Interviewer: What surface does the binder cover on this target, a toxin from Actinomycetes?

Designer: A patch of strands and loops, flanked by an early helix and the C-terminal helix.

Interviewer: The target's sequence is MQVHESALKRGLDADEVIRMWKEGTEETMIDDDEPPRYMRLAFDSAGRPWELGALSFGNGARYLVIHAMPARRSVVAKMQRRLK

The starting design, a 76-residue minibinder, is SRRELRRKKRGFRRMLSFFREMVSSSSDPEVKRAARIMLELFETERRRARSPGEVRRAMRRAMKAFFAFLRFIASR

In silico complex, binder last:
């Protein structure tokens, strides 16, 4: 698994991004291009939520994380609606 | 280290606060009761962890359990 520098723009280092991707949850396919792109939600060691995006190679045998940003309010709101 | 342990426990507590805030948006008392019980179990695990690794693993389990709970509630 690898981390592209575009995922490091907001203060996470590569080792933390790798750990967060491996532990991430709520995986969603963003698009089914080639290679397909997936998103996972994860929390950093300070307890802050992040959206991580990665390209998937070999049907998930290997990922390249290309994106990391603080979780958007729309994503948080979607989770809150599940609780009504 | 002891400093790292305290730092990771603070992060875990912040994640649990995020979960509590999400639950506070629910108007369903049974959802709130179930979530409260679950979150208290996570808090107990946070307090009892004795190493940064234990904190990280407990935090991972809590995250997975909370999101499984969300999926269960959504499927009602």
């Amino acid at each position: 698994m690898q981390v592209h520098e575009s995922a490091l723009k907001r203060g996470l280092d590569a080792d933390e991004v790798i750990r967060m991707w491996k532990e991430g949850t709520e995986e969603t396919m963003i698009d089914d291009d080639e290679p397909p792109r997936y998103m996972r939600l994860a929390f950093d060691s300070a307890g802050r939520p992040w959206e991580l995006g990665a390209l998937s190679f070999g049907n998930g045998a290997r990922y390249l994380v290309i994106h990391a940003m603080p979780a958007r309010r729309s994503v948080v709101a979607k989770m809150q609606r599940r609780l009504k | 280290s002891r400093r790292e342990l305290r730092r990771k426990k603070r992060g875990f507590r912040r994640m649990l606060s995020f979960f509590r805030e999400m639950v506070s948006s629910s108007s369903d008392p049974e959802v709130k009761r179930a979530a409260r019980i679950m979150l208290e179990l996570f808090e107990t695990e946070r307090r009892r962890a004795r190493s940064p690794g234990e904190v990280r693993r407990a935090m991972r389990r809590a995250m997975k359990a909370f999101f499984a709970f969300l999926r269960f509630i959504a499927s009602r």

How are edits judged?

Designer: Each design edits the best binder so far, the parent, and is compared with it. All structures and binding effects are computed, not measured.

Interviewer: Binder Met15 rests on target Phe43, Val31 grazes target Leu83, and Arg56 touches target Arg19 and pairs with target Glu23. Do M15K, V31L and R56D strengthen the predicted hold?

Designer: No, predicted binding gets far weaker, and the binder cannot be placed reliably. A charge against the aromatic ring, or an acid facing Glu23, could be responsible.

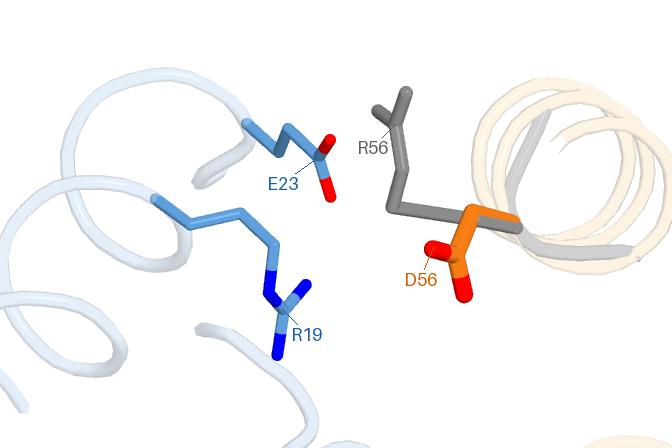
R56D, laid onto the parent's pose near target Arg19 and Glu23, with the old side chain gray, the new orange and target residues blue. The close-ups each come from a single predicted structure, whose polar contacts are dashed; the description keeps to bonds found in a majority of the models.

Interviewer: In the binder's third helix, Met63 lies against target Thr25 and Phe43, while Phe72 has no consistent contact. Is predicted binding lower or higher after M63Q and F72A?

Designer: Higher, so this becomes the parent. Gln63 still touches Phe43 and adds hydrogen bonds to the target backbone at Glu23 and Phe43. Its amide probably satisfies polar groups that methionine cannot, though the edits aren't separated. Binder Glu21 and Ser25 also gain hydrogen bonds to target Gln80.

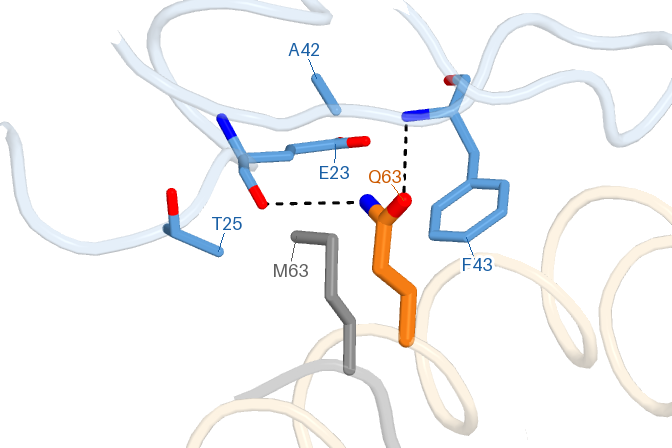
M63Q among target Glu23, Thr25, Ala42 and Phe43.

Interviewer: Q63R replaces that glutamine, and L70I alters a contact with target Leu83. Is the binder predicted to bind better?

Designer: No, far worse, with no dependable binding arrangement. Arginine may be too long for the glutamine's site, but there are no contacts to confirm that.

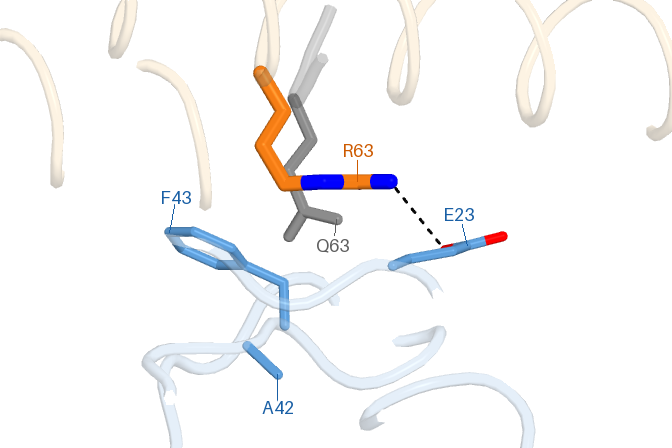
Q63R with target Glu23, Ala42 and Phe43.

Interviewer: Binder Gly11, in the first helix, skims target Ala46 and Gly47, and Ile73 meets target Leu83. Do G11A and I73V strengthen the modelled grip?

Designer: Yes, modelled binding strengthens, and both carry forward. Ala11 settles against Ala46, Val73 keeps the Leu83 contact, and binder Arg76 gains a hydrogen bond to target Lys84's backbone. Alanine's methyl plausibly fills a small gap while steadying the helix.

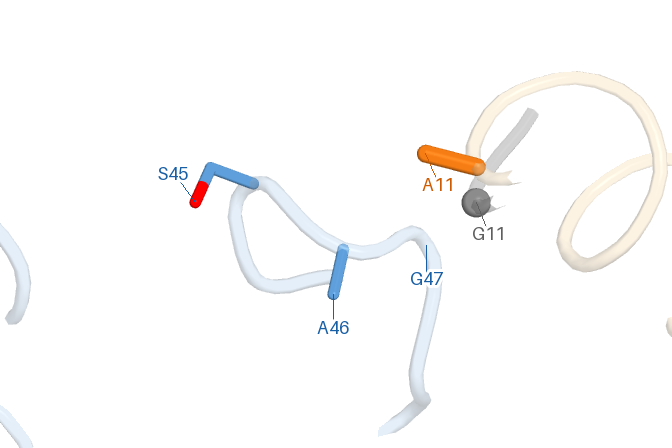
G11A beside target Ser45, Ala46 and Gly47.

Interviewer: Binder Phe18 nestles among target Leu41, Phe43, Pro49 and Val76, and Glu21's backbone bonds to target Gln80. Where does predicted binding go after F18V and E21G?

Designer: Far lower. Val18 reaches only Phe43 and Pro49, and Gly21 hardly meets Gln80. Valine seems too small to span this hydrophobic patch, and glycine may loosen the helix.

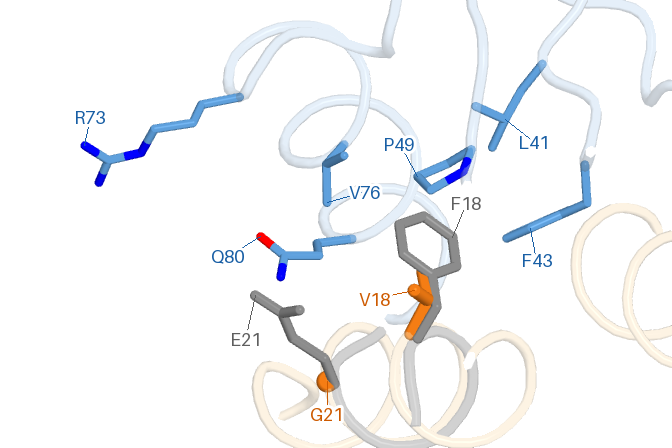
F18V and E21G with target Leu41, Phe43, Pro49, Val76 and Gln80.

Interviewer: Binder Met15 touches target Phe43, and Met22 spans target Met79, Gln80 and Leu83. Is binding expected to improve with M15Q and M22L?

Designer: No, to worsen. Gln15 stays on Phe43, but Leu22 retains only Met79. Branched leucine probably lacks methionine's reach, and polar glutamine may suit this side of the ring less well.

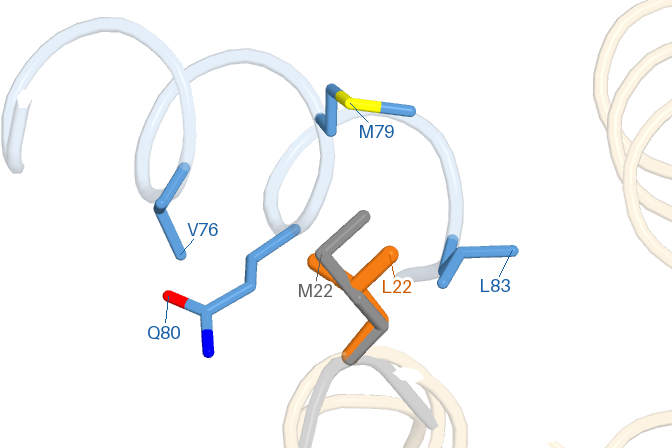
M22L facing target Val76, Met79, Gln80 and Leu83.

Interviewer: Binder Leu70 and Val73 both lean on target Leu83. Do L70E and V73A strengthen predicted binding?

Designer: No, it gets much weaker, although Glu70 touches target Met79 and Leu83 and forms a salt bridge with target Arg82. Ala73 scarcely reaches the target. The ion pair may not repay the cost of putting a charge against hydrophobic residues and thinning their cover.

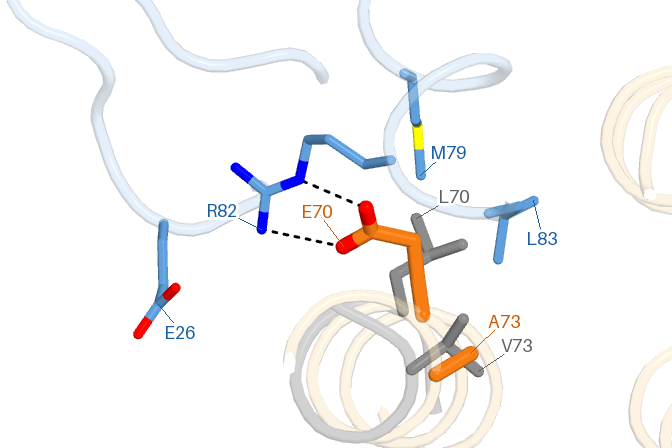
L70E and V73A near target Glu26, Met79, Arg82 and Leu83.

Interviewer: Binder Arg14 bonds to target Ala46's backbone and lies against target Gly47 and Arg48, while Gln63 has its backbone partners. Is computed affinity lower or higher after R14Q and Q63W?

Designer: Far lower, and no trustworthy pose emerges. Tryptophan may crowd the glutamine's site, and shortening residue 14 could cost its hydrogen bond, even while removing a positive charge beside Arg48.

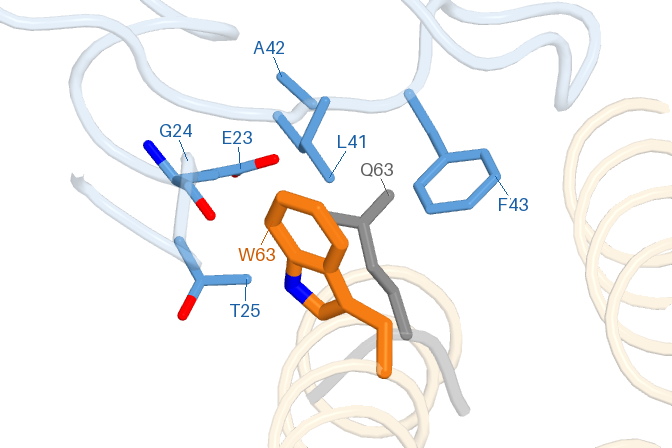
Q63W with target Glu23, Gly24, Thr25, Leu41, Ala42 and Phe43.

Interviewer: Binder Arg7 and Ser27 have no lasting contacts, and Phe19 meets target Phe43. Is predicted binding better with R7E, F19I and S27D?

Designer: Yes, better, making this the parent. Asp27, in the loop after the first helix, forms a salt bridge with target Lys84. Ile19 keeps the Phe43 contact, and Glu7 stays unengaged. Binder Met22 now reaches target Val76, binder Phe66 meets Phe43, and Gln63 bonds to target Glu23's side chain. Charge pairing and repacking may both contribute.

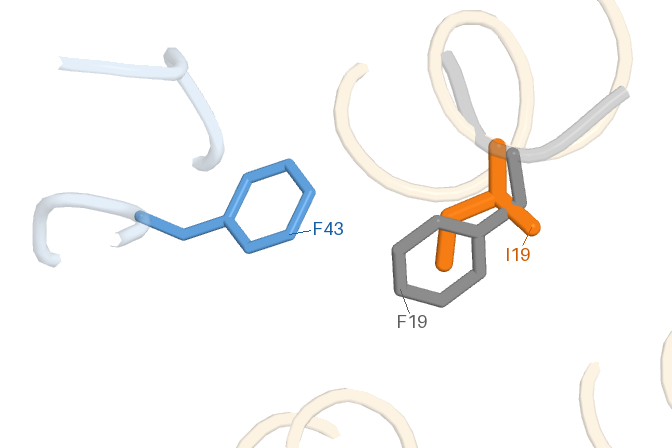
F19I beside target Phe43.

Interviewer: Binder Ser25 hydrogen-bonds with target Gln80 and Lys84, and Gln63 with target Glu23 and Phe43. Do S25P and Q63F tighten the modelled hold?

Designer: No, it weakens greatly. Pro25 still touches Gln80, and Phe63 lies against Glu23 and Phe43, but those hydrogen bonds vanish. Packing apparently cannot replace them, and proline may also distort the helix end.

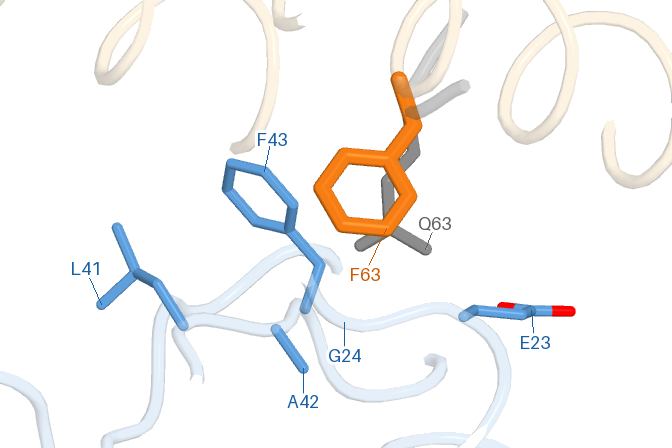
Q63F among target Glu23, Gly24, Leu41, Ala42 and Phe43.

Interviewer: The binder's loop residue Ser26 touches target Leu83 and bonds to its backbone, while Phe66 rests on target Phe43. Does predicted binding fall or rise after S26A and F66D?

Designer: It falls sharply. Ala26 only brushes Leu83, Asp66 disengages, and binder Met22 loses much of its packing. The hydroxyl probably secures the loop, and aspartate is a poor partner for an aromatic face.

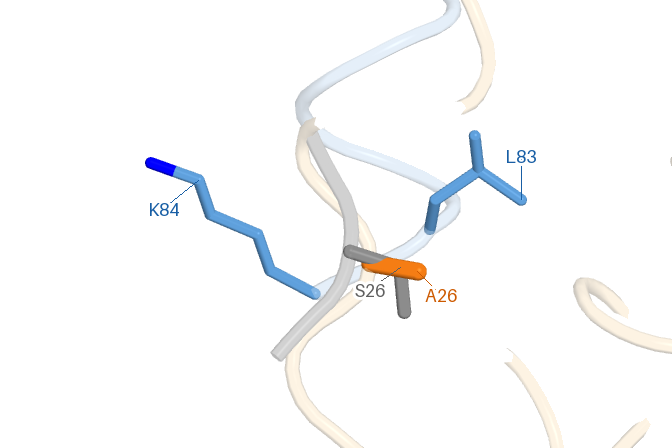
S26A beside target Leu83 and Lys84.

Interviewer: Binder Lys8 bonds to target Ser45's backbone, and Val73 sits on target Leu83. Is the binder expected to do better with K8S and V73K?

Designer: No, worse. Ser8 loses contact, Lys73 only grazes target Arg82 and Leu83, and binder Arg76 loses its hydrogen bonds. Despite gains elsewhere, serine seems too short and lysine too polar for these places.

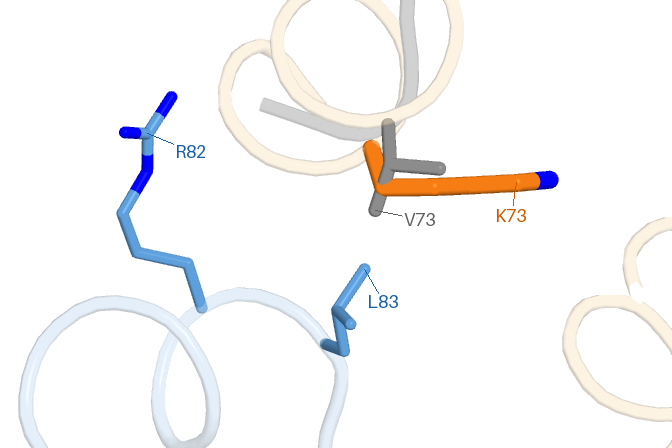
V73K near target Arg82 and Leu83.

Interviewer: Binder Glu21 now just skims target Gln80, while Met22 covers target Val76, Met79, Gln80 and Leu83. Do E21T and M22Q strengthen computed binding?

Designer: No, it gets far weaker. Thr21 remains marginal, and Gln22 keeps only Met79. That suggests an amide cannot replace a flexible, nonpolar chain along this target helix, though threonine may also destabilize the binder's helix.

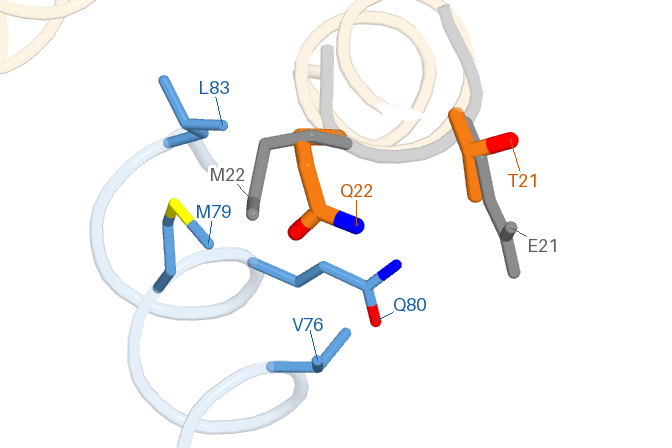
M22Q and E21T facing target Val76, Met79, Gln80 and Leu83.

Interviewer: M22L changes that same methionine, and R76W replaces the binder's terminal arginine, which bonds to the target backbone at Arg82 and Lys84. Is predicted affinity lower or higher?

Designer: Much lower. Leu22 misses target Val76 but keeps its other neighbours, and Trp76 finds no stable contact. Shorter reach and a released tail could both matter.

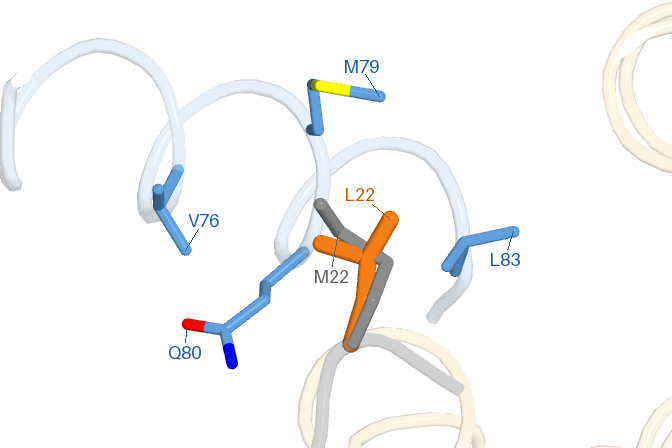
M22L with target Val76, Met79, Gln80 and Leu83.

Interviewer: Binder Met59 lightly brushes target Ser45 and Gly47. Is modelled binding better when M59S accompanies R76W?

Designer: No, far worse. Neither new residue engages the target. Both designs with R76W also lose binder Gln63's bond to target Glu23 and binder Phe67's contact with target Ala42, which points toward the shared edit without isolating it.

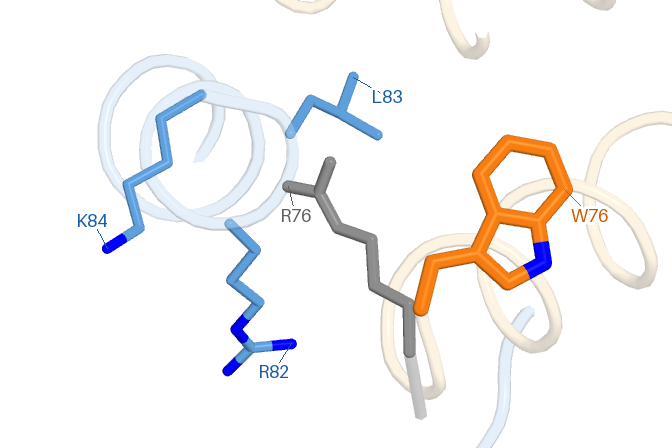
R76W near target Arg82, Leu83 and Lys84.

Interviewer: Binder Ser26 bonds to target Leu83, and Gln63 to target Glu23 and Phe43. Do S26N and Q63N strengthen the predicted hold?

Designer: No, it becomes far weaker. Asn26 keeps the hydrogen bond but loses its packing, and binder Arg76's bonds disappear. Asn63 bonds only to Glu23's backbone. Being one carbon shorter, it probably cannot bridge across to Phe43.

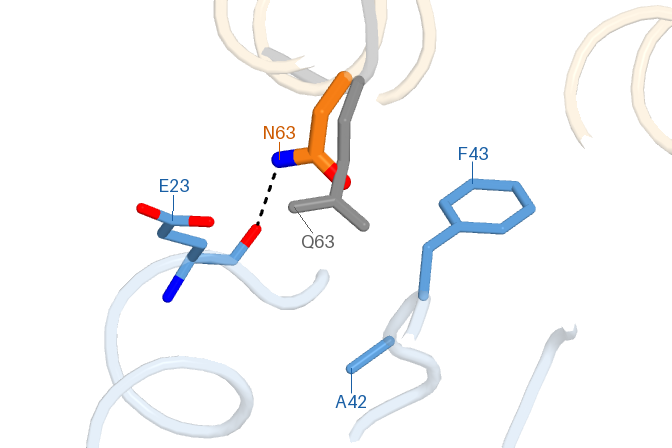
Q63N with target Glu23, Ala42 and Phe43.

Interviewer: Binder Glu21 skims target Gln80, Arg60 pairs with target Glu23 near target Arg19, and Phe67 covers target Glu23 through Thr25, Ala42 and Phe43. Is computed binding lower or higher after E21S, R60N and F67Q?

Designer: Lower. Ser21 gains a backbone hydrogen bond to Gln80, but Asn60 loses the salt bridge and Gln67 touches only Thr25. Binder Gln63 loses its hydrogen bonds too, so the ring may help position it.

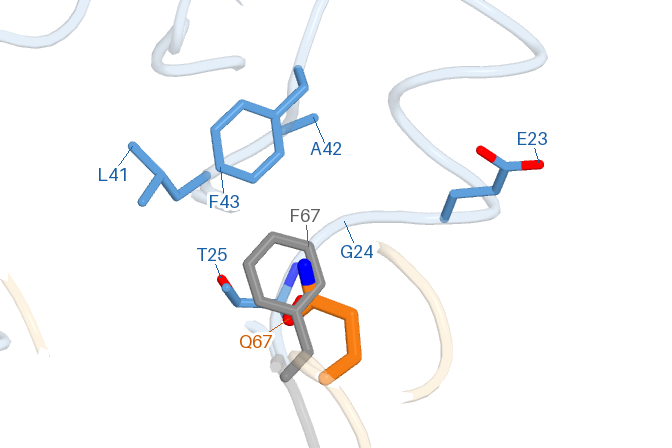
F67Q among target Glu23, Gly24, Thr25, Leu41, Ala42 and Phe43.

Interviewer: Binder Lys8 bonds to target Ser45, and Ala11 sits against target Ala46. Is the binder predicted to bind better with K8L and A11V?

Designer: No, far worse. Leu8 cannot make that bond. Val11 still meets Ala46, but binder Arg14 and Phe18 lose contact with target Arg48 and Leu41, respectively. Valine's bulk may push the helix away.

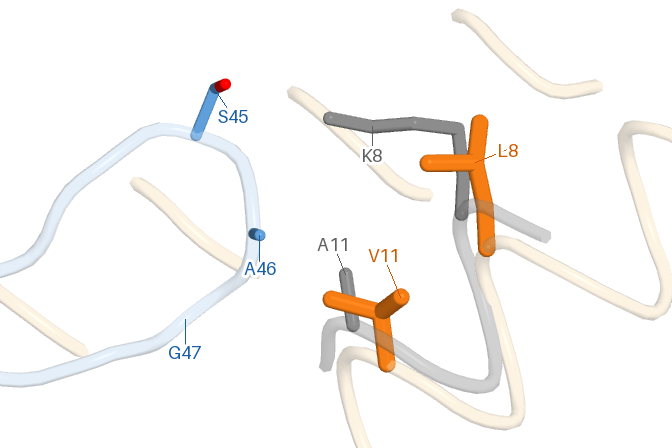
A11V and K8L beside target Ser45, Ala46 and Gly47.

Interviewer: Which design is best overall?

Designer: The one carrying R7E, G11A, F19I, S27D, M63Q, F72A and I73V. It is predicted to bind far better than the start, with a confidently modelled interface.

Its sequence is SRRELREKKRAFRRMLSFIREMVSSSDDPEVKRAARIMLELFETERRRARSPGEVRRAMRRAQKAFFAFLRAVASR

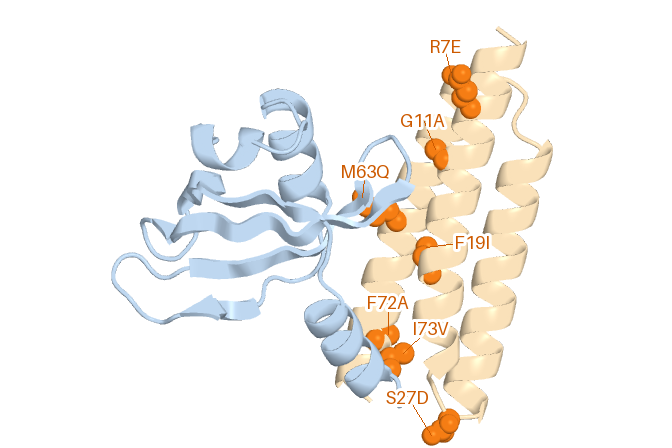
The whole final complex, target pale blue and binder pale orange, with side chains that differ from the start as orange spheres.

Interviewer: What does this target want from a binder?

Designer: Since edits come in groups, individual preferences are inferences. The predictions favor hydrophobic cover around target Phe43, from binder Met15, Ile19 and the rings of Phe18, Phe66 and Phe67. Along the target's C-terminal helix, they favor a long, flexible methionine at binder position 22, with nonpolar Leu70 and Val73.

They also favor polar side chains sized to reach the target's backbone: binder Gln63 amid the packing, and Lys8, Arg14, Ser25, Ser26 and Arg76 around it. Small Ala11 fits against target Ala46, and acidic Asp27 complements target Lys84. The predictions argue against shrinking the rings at binder positions 18, 66 and 67, putting charges into the hydrophobic contacts, or exchanging Gln63 for something shorter or bulkier.